# Design review: a minibinder against a GntR-type helix-turn-helix protein

The binder covered a patch of helices and adjoining loops on an HTH gntR-type domain-containing protein from Bacillota. This surface offered hydrophobic side chains, exposed backbone and positively charged arginines. All structures and binding effects here were evaluated by computer, and none was measured.

Target sequence: MIKIDPRSPHPYYEQIISAIKQQCLAKILLPGDKLPSVREMAGTILVNPNTISKAYQELERQGVIETLRGKGTYIAERQTNPINTELELKLQKQLEEFCIEALYLEIPKETLTAWIEENYKKLKKE

Starting binder, 63 residues: SGAVSRNLGPYLDPARYRRFQREMKEWDEAYEAAGGDEDDDEPFTRWWNDFAAQVAAELEAEQ

Co-folded model of the target and the binder:
Amino acid sequence: MIKIDPRSPHPYYEQIISAIKQQCLAKILLPGDKLPSVREMAGTILVNPNTISKAYQELERQGVIETLRGKGTYIAERQTNPINTELELKLQKQLEEFCIEALYLEIPKETLTAWIEENYKKLKKE
Amino acid sequence: SGAVSRNLGPYLDPARYRRFQREMKEWDEAYEAAGGDEDDDEPFTRWWNDFAAQVAAELEAEQ
């Protein structure tokens, strides 16, 4: 189930992307599993269909999901492709911005490392 | 109107939520009966935005 937080500073399409990724990491959603259609999802979480479509398009661009015309939208198999390099570079830039904020707040590197380990344990199912 | 974020979530009163559910089901059935393309989201999005605009107009008129 995807829950949208109207009070979050994050746009709804980003929240949808994150929620689907988290369910994949937790192995609630497995490769080959079917997602609701844009129409079905919109009716369920009461979010504009364009917002759902935007989230699904980005997830597909990232290789997280796959849309098969006439069949529906499915969780994609893990893949190795050039998009992973692009996503890693983007993530590296985001980490730089995070580090700037952390250094300004004088947060020790050891604290950041502990936060990373905590999140990996919490978000990833082995 | 459609700028009410077009998200219908917690902003629908109970009566409007029941109307939404009924009309969405009716739209869905009519679309399927007409042979509508299930992979084309534009017709549904248009219906959605019209519904949201109707709700916005109703709320404005109630003031």
């Amino acid at each position: 189930m995807i829950k949208i937080d109207p009070r979050s500073p994050h746009p709804y399409y980003e929240q949808i992307i994150s929620a689907i990724k988290q369910q994949c990491l937790a192995k609630i959603l497995l490769p080959g599993d079917k997602l609701p259609s844009v129409r079905e999802m919109a009716g369920t979480i009461l979010v504009n269909p364009n917002t759902i479509s935007k989230a699904y398009q980005e997830l597909e661009r990232q290789g997280v999901i796959e849309t098969l015309r006439g069949k529906g939208t499915y969780i994609a198999e893990r893949q190795t492709n050039p998009i992973n390099t692009e996503l890693e570079l983007k993530l590296q830039k985001q980490l730089e911005e995070f580090c700037i904020e952390a250094l300004y707040l004088e947060i020790p590197k050891e604290t950041l490392t502990a936060w990373i380990e905590e999140n990996y344990k919490k978000l990833k199912k082995e | 109107s459609g700028a009410v974020s077009r998200n219908l979530g917690p902003y629908l009163d109970p009566a409007r939520y029941r109307r939404f559910q009924r009309e969405m089901k009716e739209w869905d059935e009519a679309y399927e009966a007409a042979g509508g393309d299930e992979d084309d989201d534009e017709p549904f999005t248009r219906w959605w935005n019209d519904f949201a605009a109707q709700v916005a107009a109703e709320l404005e008129a109630e003031q």

At the start, binder R6, N7 and L8 hydrogen-bonded to the target's L46–N48 loop, while binder Y17, F20 and W48 gathered around target L46. Binder D28 and D37 formed salt bridges with target R39 and R69, respectively. Each round modified the best design so far and was judged against it.

## Round 1: Y31->G

Predicted affinity for the Y31->G variant rose sharply. In the binder's second helix, Y31 had only grazed target R39, and glycine made no lasting contact. Elsewhere, binder S5 and R6 gained hydrogen bonds to target N48, so the benefit may have been indirect. The substitution was carried forward.

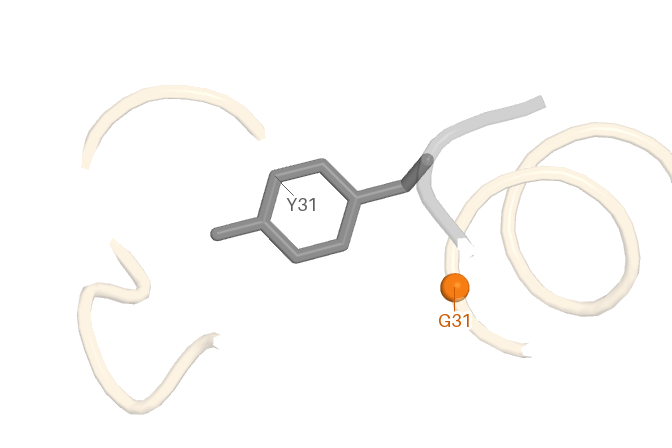
Y31->G, old residue in gray overlaid on the new pose in orange, with no target residue (blue in other close-ups) near enough to draw. Each close-up shows one of several predicted models, with close polar atoms joined by dashes; the discussion ignores those that don't recur across predictions.

## Round 2: S5->N + R6->H + T45->Q

The short version for this trio: much worse predicted binding. Q45, in the third helix, made new hydrogen bonds to target N48 and N50, but binder positions 5, 6 and 49 lost theirs to N48. The new bonds apparently did not compensate, and the variant was dropped.

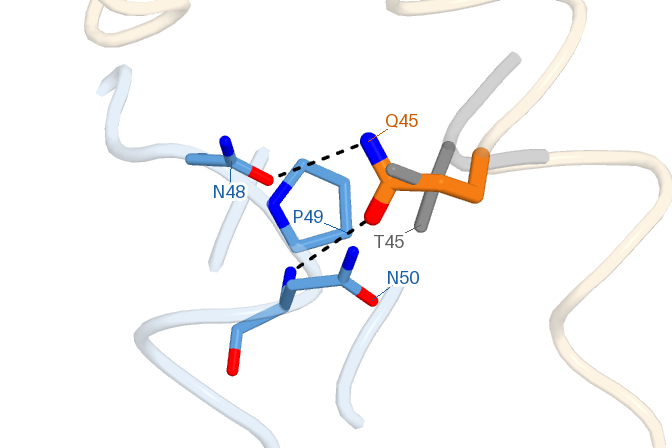
T45->Q beside target N48, P49 and N50.

## Round 3: L12->K + Y17->I + D41->F

With these substitutions, recognition of the target was expected to deteriorate severely. Binder L12 and Y17 had rested against target L46, and binder D41 against target V38. The variant could not be placed reliably on the target, so no new contacts were available to explain the loss.

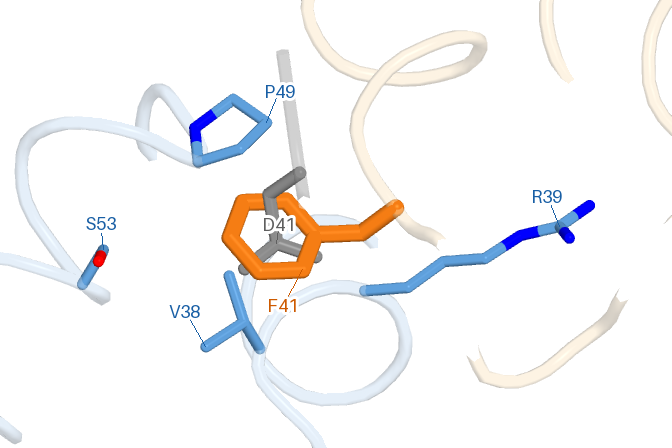
D41->F with target V38, R39, P49 and S53.

## Round 4: W48->F + N49->H

Bearing W48->F + N49->H, the binder was predicted to bind far less strongly. In the third helix, W48 had spanned target A42 and L46 through P49, while N49 had hydrogen-bonded to target N48. No dependable complex emerged, and this round could not separate the two substitutions.

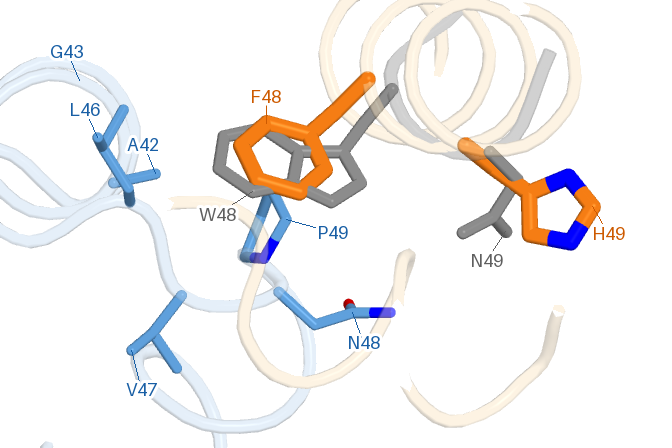
W48->F + N49->H facing target A42, G43 and L46 through P49.

## Round 5: W27->Q

Computed affinity for W27->Q fell steeply. The second-helix tryptophan had only brushed target R39, and glutamine held no contact, although binder D40 and D41 picked up interactions with that arginine. The contacts did not explain the drop; the large ring may have supported the binder's own fold.

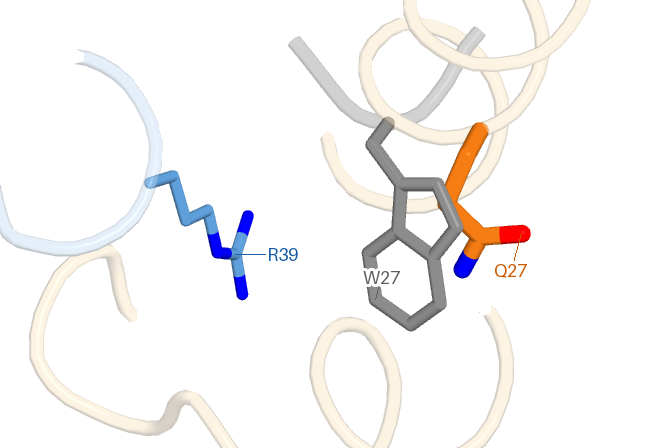
W27->Q near target R39.

## Round 6: R6->I + M24->V + D39->W

In short, these three were predicted to make binding much worse. Binder R6 had engaged target Y12 and N48, M24 had lightly touched target R39 and G43, and loop residue D39 had paired with target R69. Removing that charge pair may have contributed, but the variant's placement was too uncertain to tell.

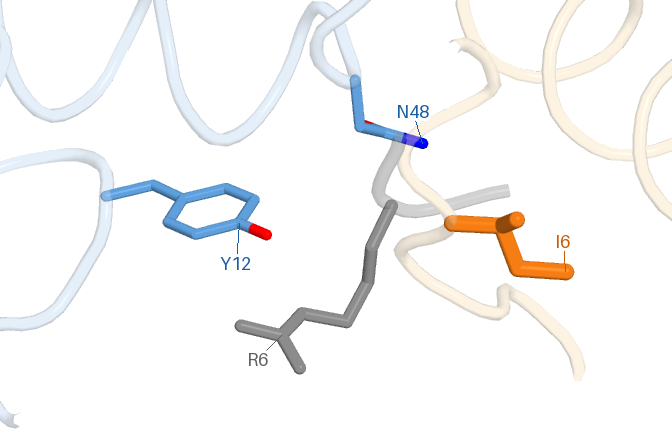
R6->I beside target Y12 and N48.

## Round 7: R6->Y + G9->M + M24->W

Recognition was predicted to deteriorate greatly with this set. Loop residue M9 reached target I4, P6 and Y12, and binder W24 lay against target R39 and G43. However, binder position 6 lost its contact with target Y12 and its backbone pairing with target N48, and binder S5 stopped bonding to N48. Added packing seemed a poor trade for those bonds.

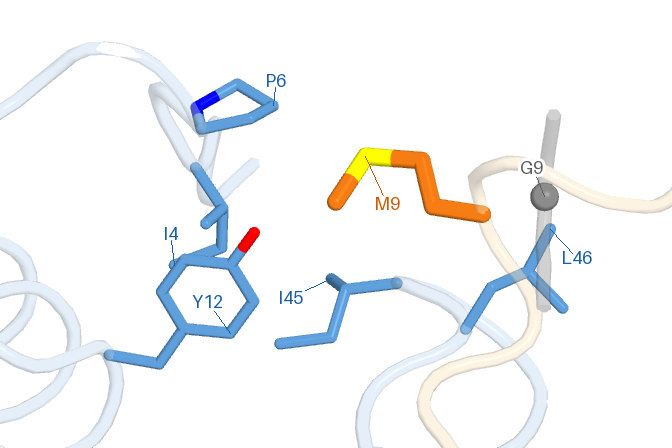
G9->M among target I4, P6, Y12, I45 and L46.

## Round 8: R6->E + Q21->K + W48->F

Carrying these three substitutions, the binder was modelled as binding more strongly. E6 kept the contact with target Y12 and the backbone pairing with target N48 despite the reversed charge. In the second helix, K21 hydrogen-bonded to the backbone of target G43, where Q21 had made no stable contact. F48 covered target V47, N48 and P49 but no longer reached A42 or L46.

All three were carried forward, with no individual credit. Since F48 was tolerated here, the loss in round 4 probably involved H49 or that particular combination.

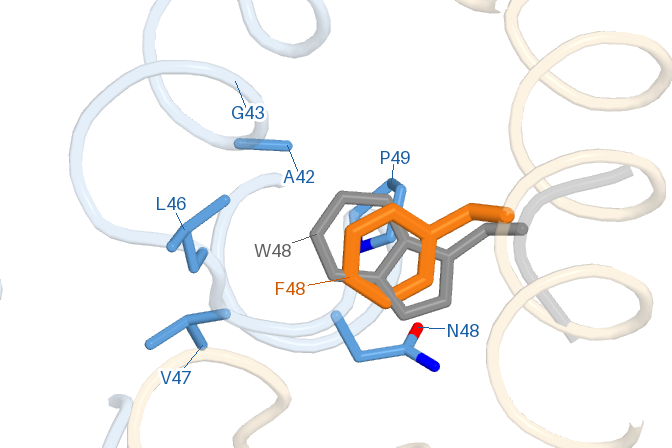
W48->F with target A42, G43 and L46 through P49.

## Round 9: L8->M + F48->S

The verdict on L8->M + F48->S: predicted binding was far weaker. Binder L8 had held target L46 through both packing and a backbone hydrogen bond. The variant had no trustworthy pose. Small, polar serine plausibly could not replace a ring against target V47, N48 and P49, though M8 may also have mattered.

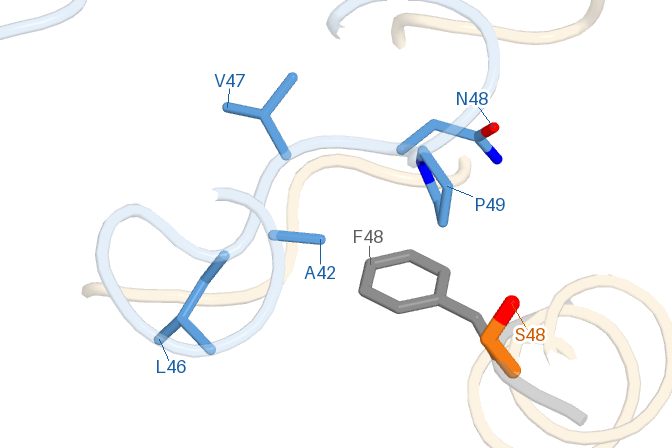
F48->S overlaid on the earlier design's pose, with target A42 and L46 through P49.

## Round 10: G2->S + E6->R + F48->W

With these substitutions, recognition was expected to continue essentially unaltered. Binder S2 stayed clear of the target, R6 made the same contacts as E6, and W48 regained target A42 and L46. Undoing two of round 8's substitutions at no evident cost pointed toward K21 as the useful one, although S2 clouded the comparison. The variant was not kept.

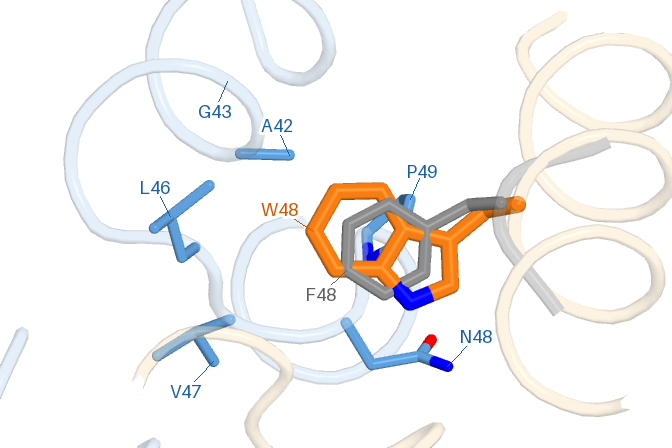
F48->W against target A42, G43 and L46 through P49.

## Round 11: F48->W

Bearing F48->W alone, the binder showed about the same predicted strength. The larger ring added contacts with target A42 and L46, while binder L8 lost its packing against L46. Either aromatic side chain appeared sufficient, and F48 stayed.

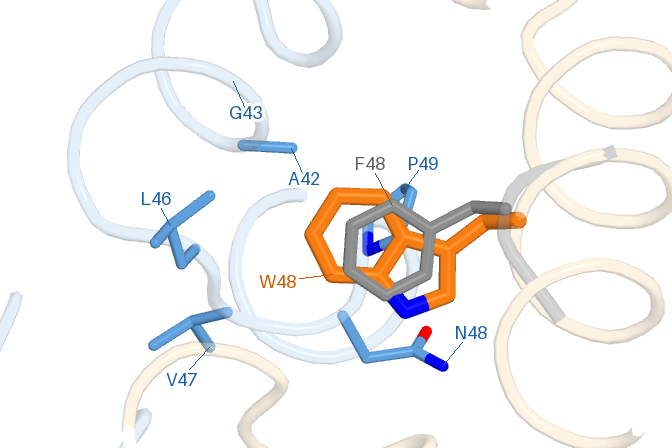
F48->W beside target A42, G43 and L46 through P49.

## Round 12: G2->D + G31->Y

Predicted affinity for G2->D + G31->Y went up. D2, in the first helix, made no persistent contact, the restored Y31 skimmed target R39, and binder E38 gained a salt bridge to that arginine.

Removing Y31 had helped in round 1, so either its effect depended on the surrounding sequence or D2 outweighed its cost. Aspartate can stabilize the start of a helix, but neither explanation was tested. This became the best design so far.

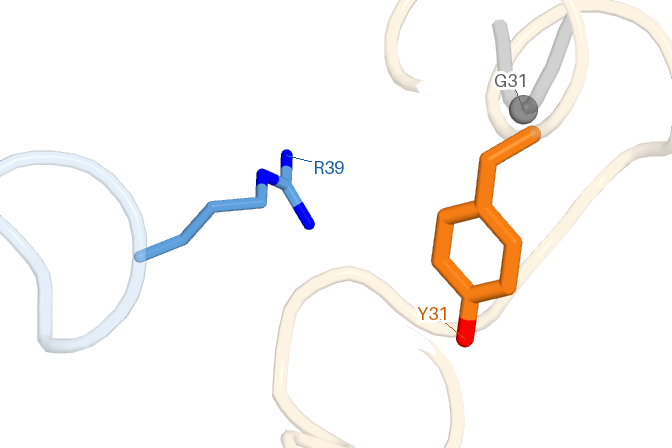
G31->Y near target R39.

## Round 13: L8->F

The short version for L8->F: much poorer expected binding. Phenylalanine still touched target L46, but the backbone hydrogen bond between the two residues disappeared, and binder P10 now met target P6. The bulkier side chain may have pushed the binder's loop out of register. L8 was retained.

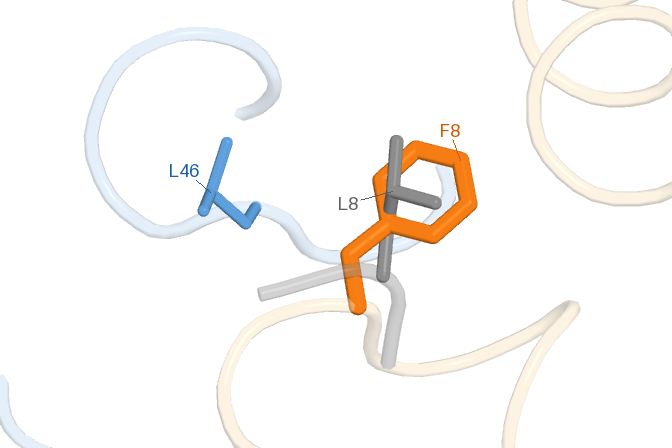
L8->F beside target L46.

## Round 14: Y17->F + F44->E

Once this pair was introduced, modelled recognition deteriorated sharply. Binder F17 preserved the contact with target L46. In the third helix, E44 still touched target R39 and P49 and added a salt bridge to R39, but binder M24 and W27 lost their packing against it. A charge may have suited this site less than a ring, although the missing Y17 hydroxyl could also have counted.

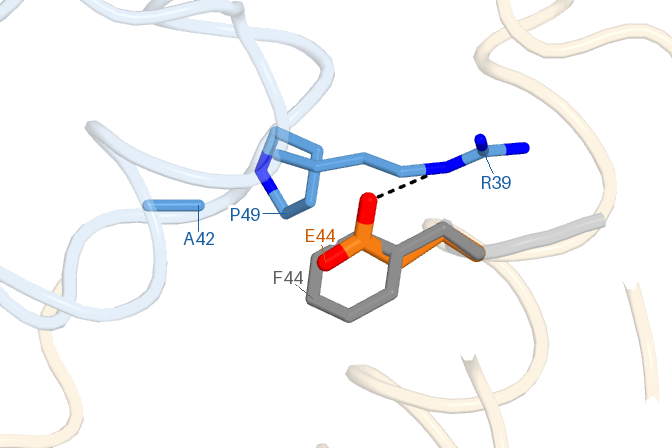
F44->E with target R39, A42 and P49.

## Round 15: S5->R + M24->K + F48->W

This variant was predicted to bind with roughly unchanged strength. Binder R5 kept the hydrogen bond to target N48, which came from its backbone. K24 still lay against target R39 and G43, bringing like charges together, and W48 again reached target A42 and L46. The effects may have been small or offsetting, and none of the substitutions was kept.

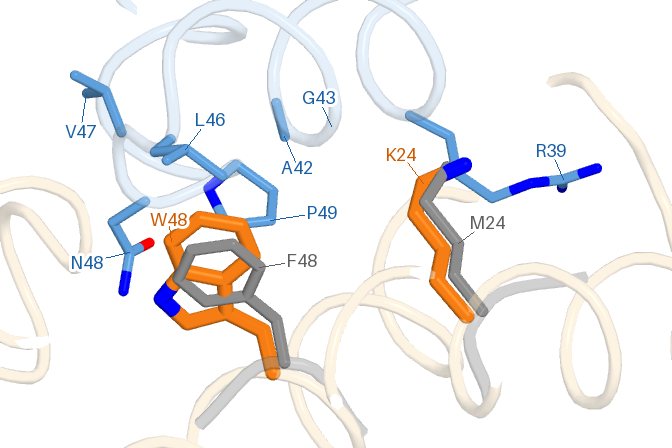
F48->W + M24->K with target R39, A42, G43 and L46 through P49.

## Round 16: D28->Y

Computed affinity for D28->Y stayed about level. This second-helix position traded its salt bridge with target R39 for packing, and binder M24, W27 and E38 lost interactions with the same arginine. A ring can lie along an arginine side chain, which perhaps compensated. D28 remained.

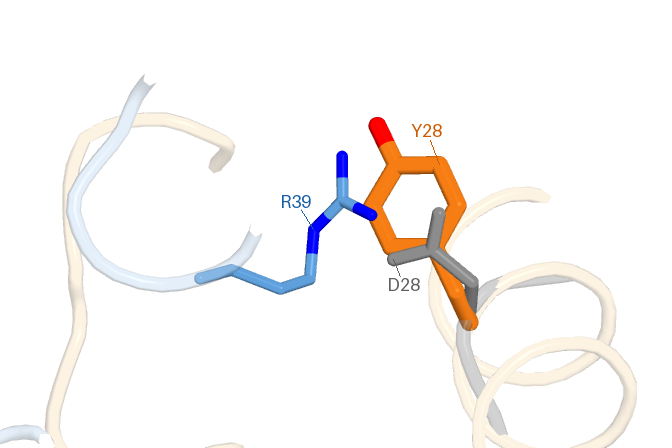
D28->Y next to target R39.

## Round 17: D39->E

In brief, D39->E was expected to leave binding unchanged. The longer acid in the binder's loop preserved the packing and salt bridge with target R69 and the hydrogen bond to the backbone of target G70. The site seemed to accept either length, and D39 stayed.

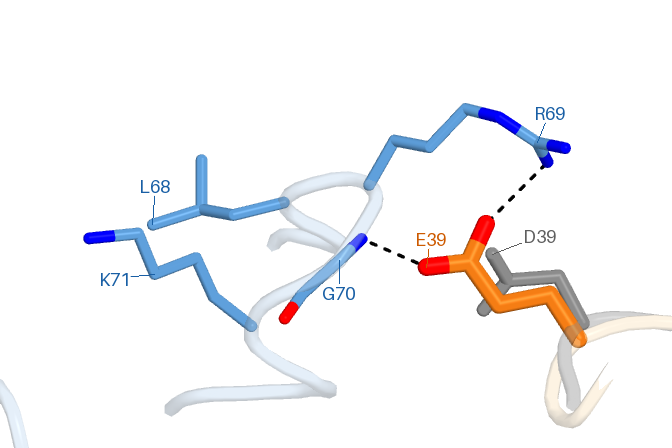
D39->E beside target L68, R69, G70 and K71.

## Round 18: F48->L

With F48->L, recognition was expected to deteriorate drastically. The binder's ring had covered target V47, N48 and P49, and with leucine no convincing complex was found. Since tryptophan and phenylalanine both served here, the site probably needed a broad aromatic face as well as hydrophobicity.

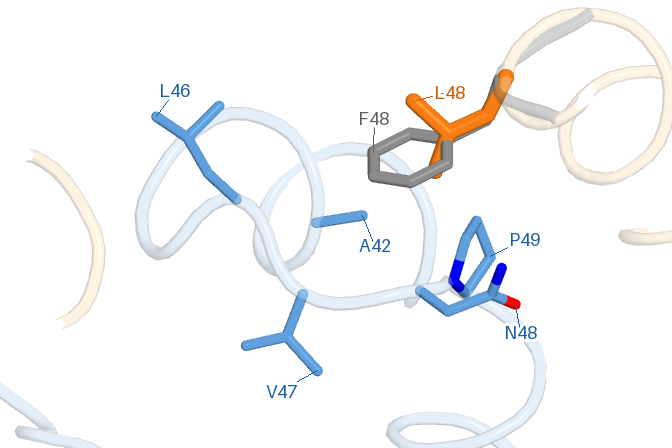
F48->L overlaid on the earlier design's pose, with target A42 and L46 through P49.

## Round 19: Y17->L + F44->P + F48->L

Bearing these substitutions, the binder was predicted to bind far more weakly. They removed rings that had met target L46, R39 and V47 through P49, and the variant found no reliable placement. Proline may have disrupted the third helix, but F48->L alone had already caused a large loss.

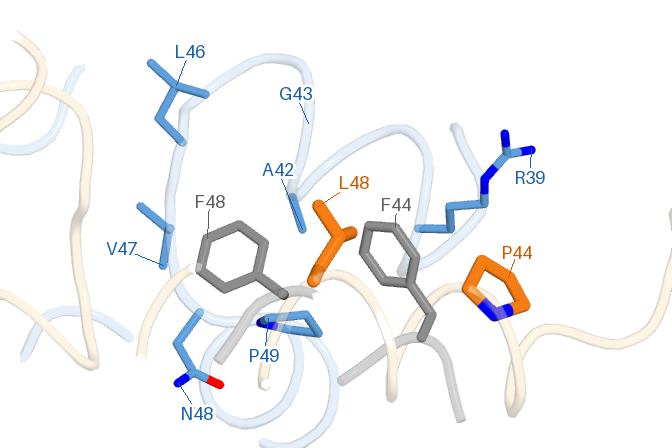
F48->L + F44->P with target R39, A42, G43 and L46 through P49.

## The resulting design

The best design overall came from round 12, with predicted binding far better than at the start. Its net substitutions were G2->D + R6->E + Q21->K + W48->F.

Final sequence: SDAVSENLGPYLDPARYRRFKREMKEWDEAYEAAGGDEDDDEPFTRWFNDFAAQVAAELEAEQ

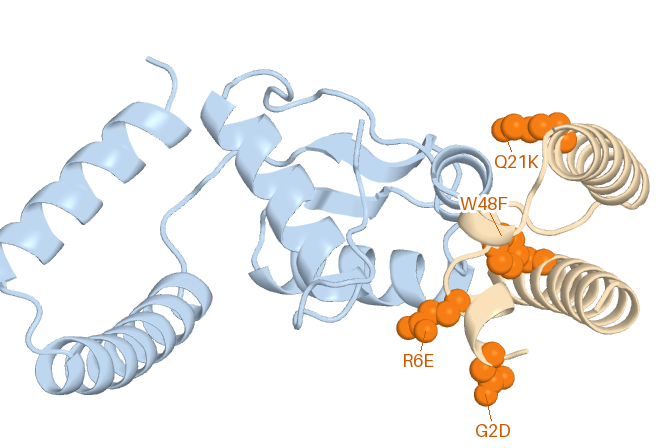
The final complex, with the target pale blue, the binder pale orange and side chains that differ from the start as orange spheres.

## What this target wants from a binder

The predictions favored a binder anchored on target L46 through P49. Binder position 48 needed an aromatic ring, with phenylalanine and tryptophan about equal. Positions 5, 6 and 8 supplied backbone hydrogen bonds: serine or arginine served at 5, arginine or glutamate at 6, and leucine was preferred at 8. Binder L12, Y17 and F20 completed the packing around target L46, while K21 and N49 bonded to target G43 and N48, respectively, though none was tested alone.

Around target R39, the predictions favored keeping binder W27 and, less certainly, F44, while position 28 accepted aspartate or tyrosine. Either acid at binder position 39 suited target R69.

The clearest substitutions to avoid were leucine at 48, phenylalanine at 8 and glutamine at 27. Combinations that added contacts elsewhere while giving up backbone bonds to target N48 were also predicted to bind much worse.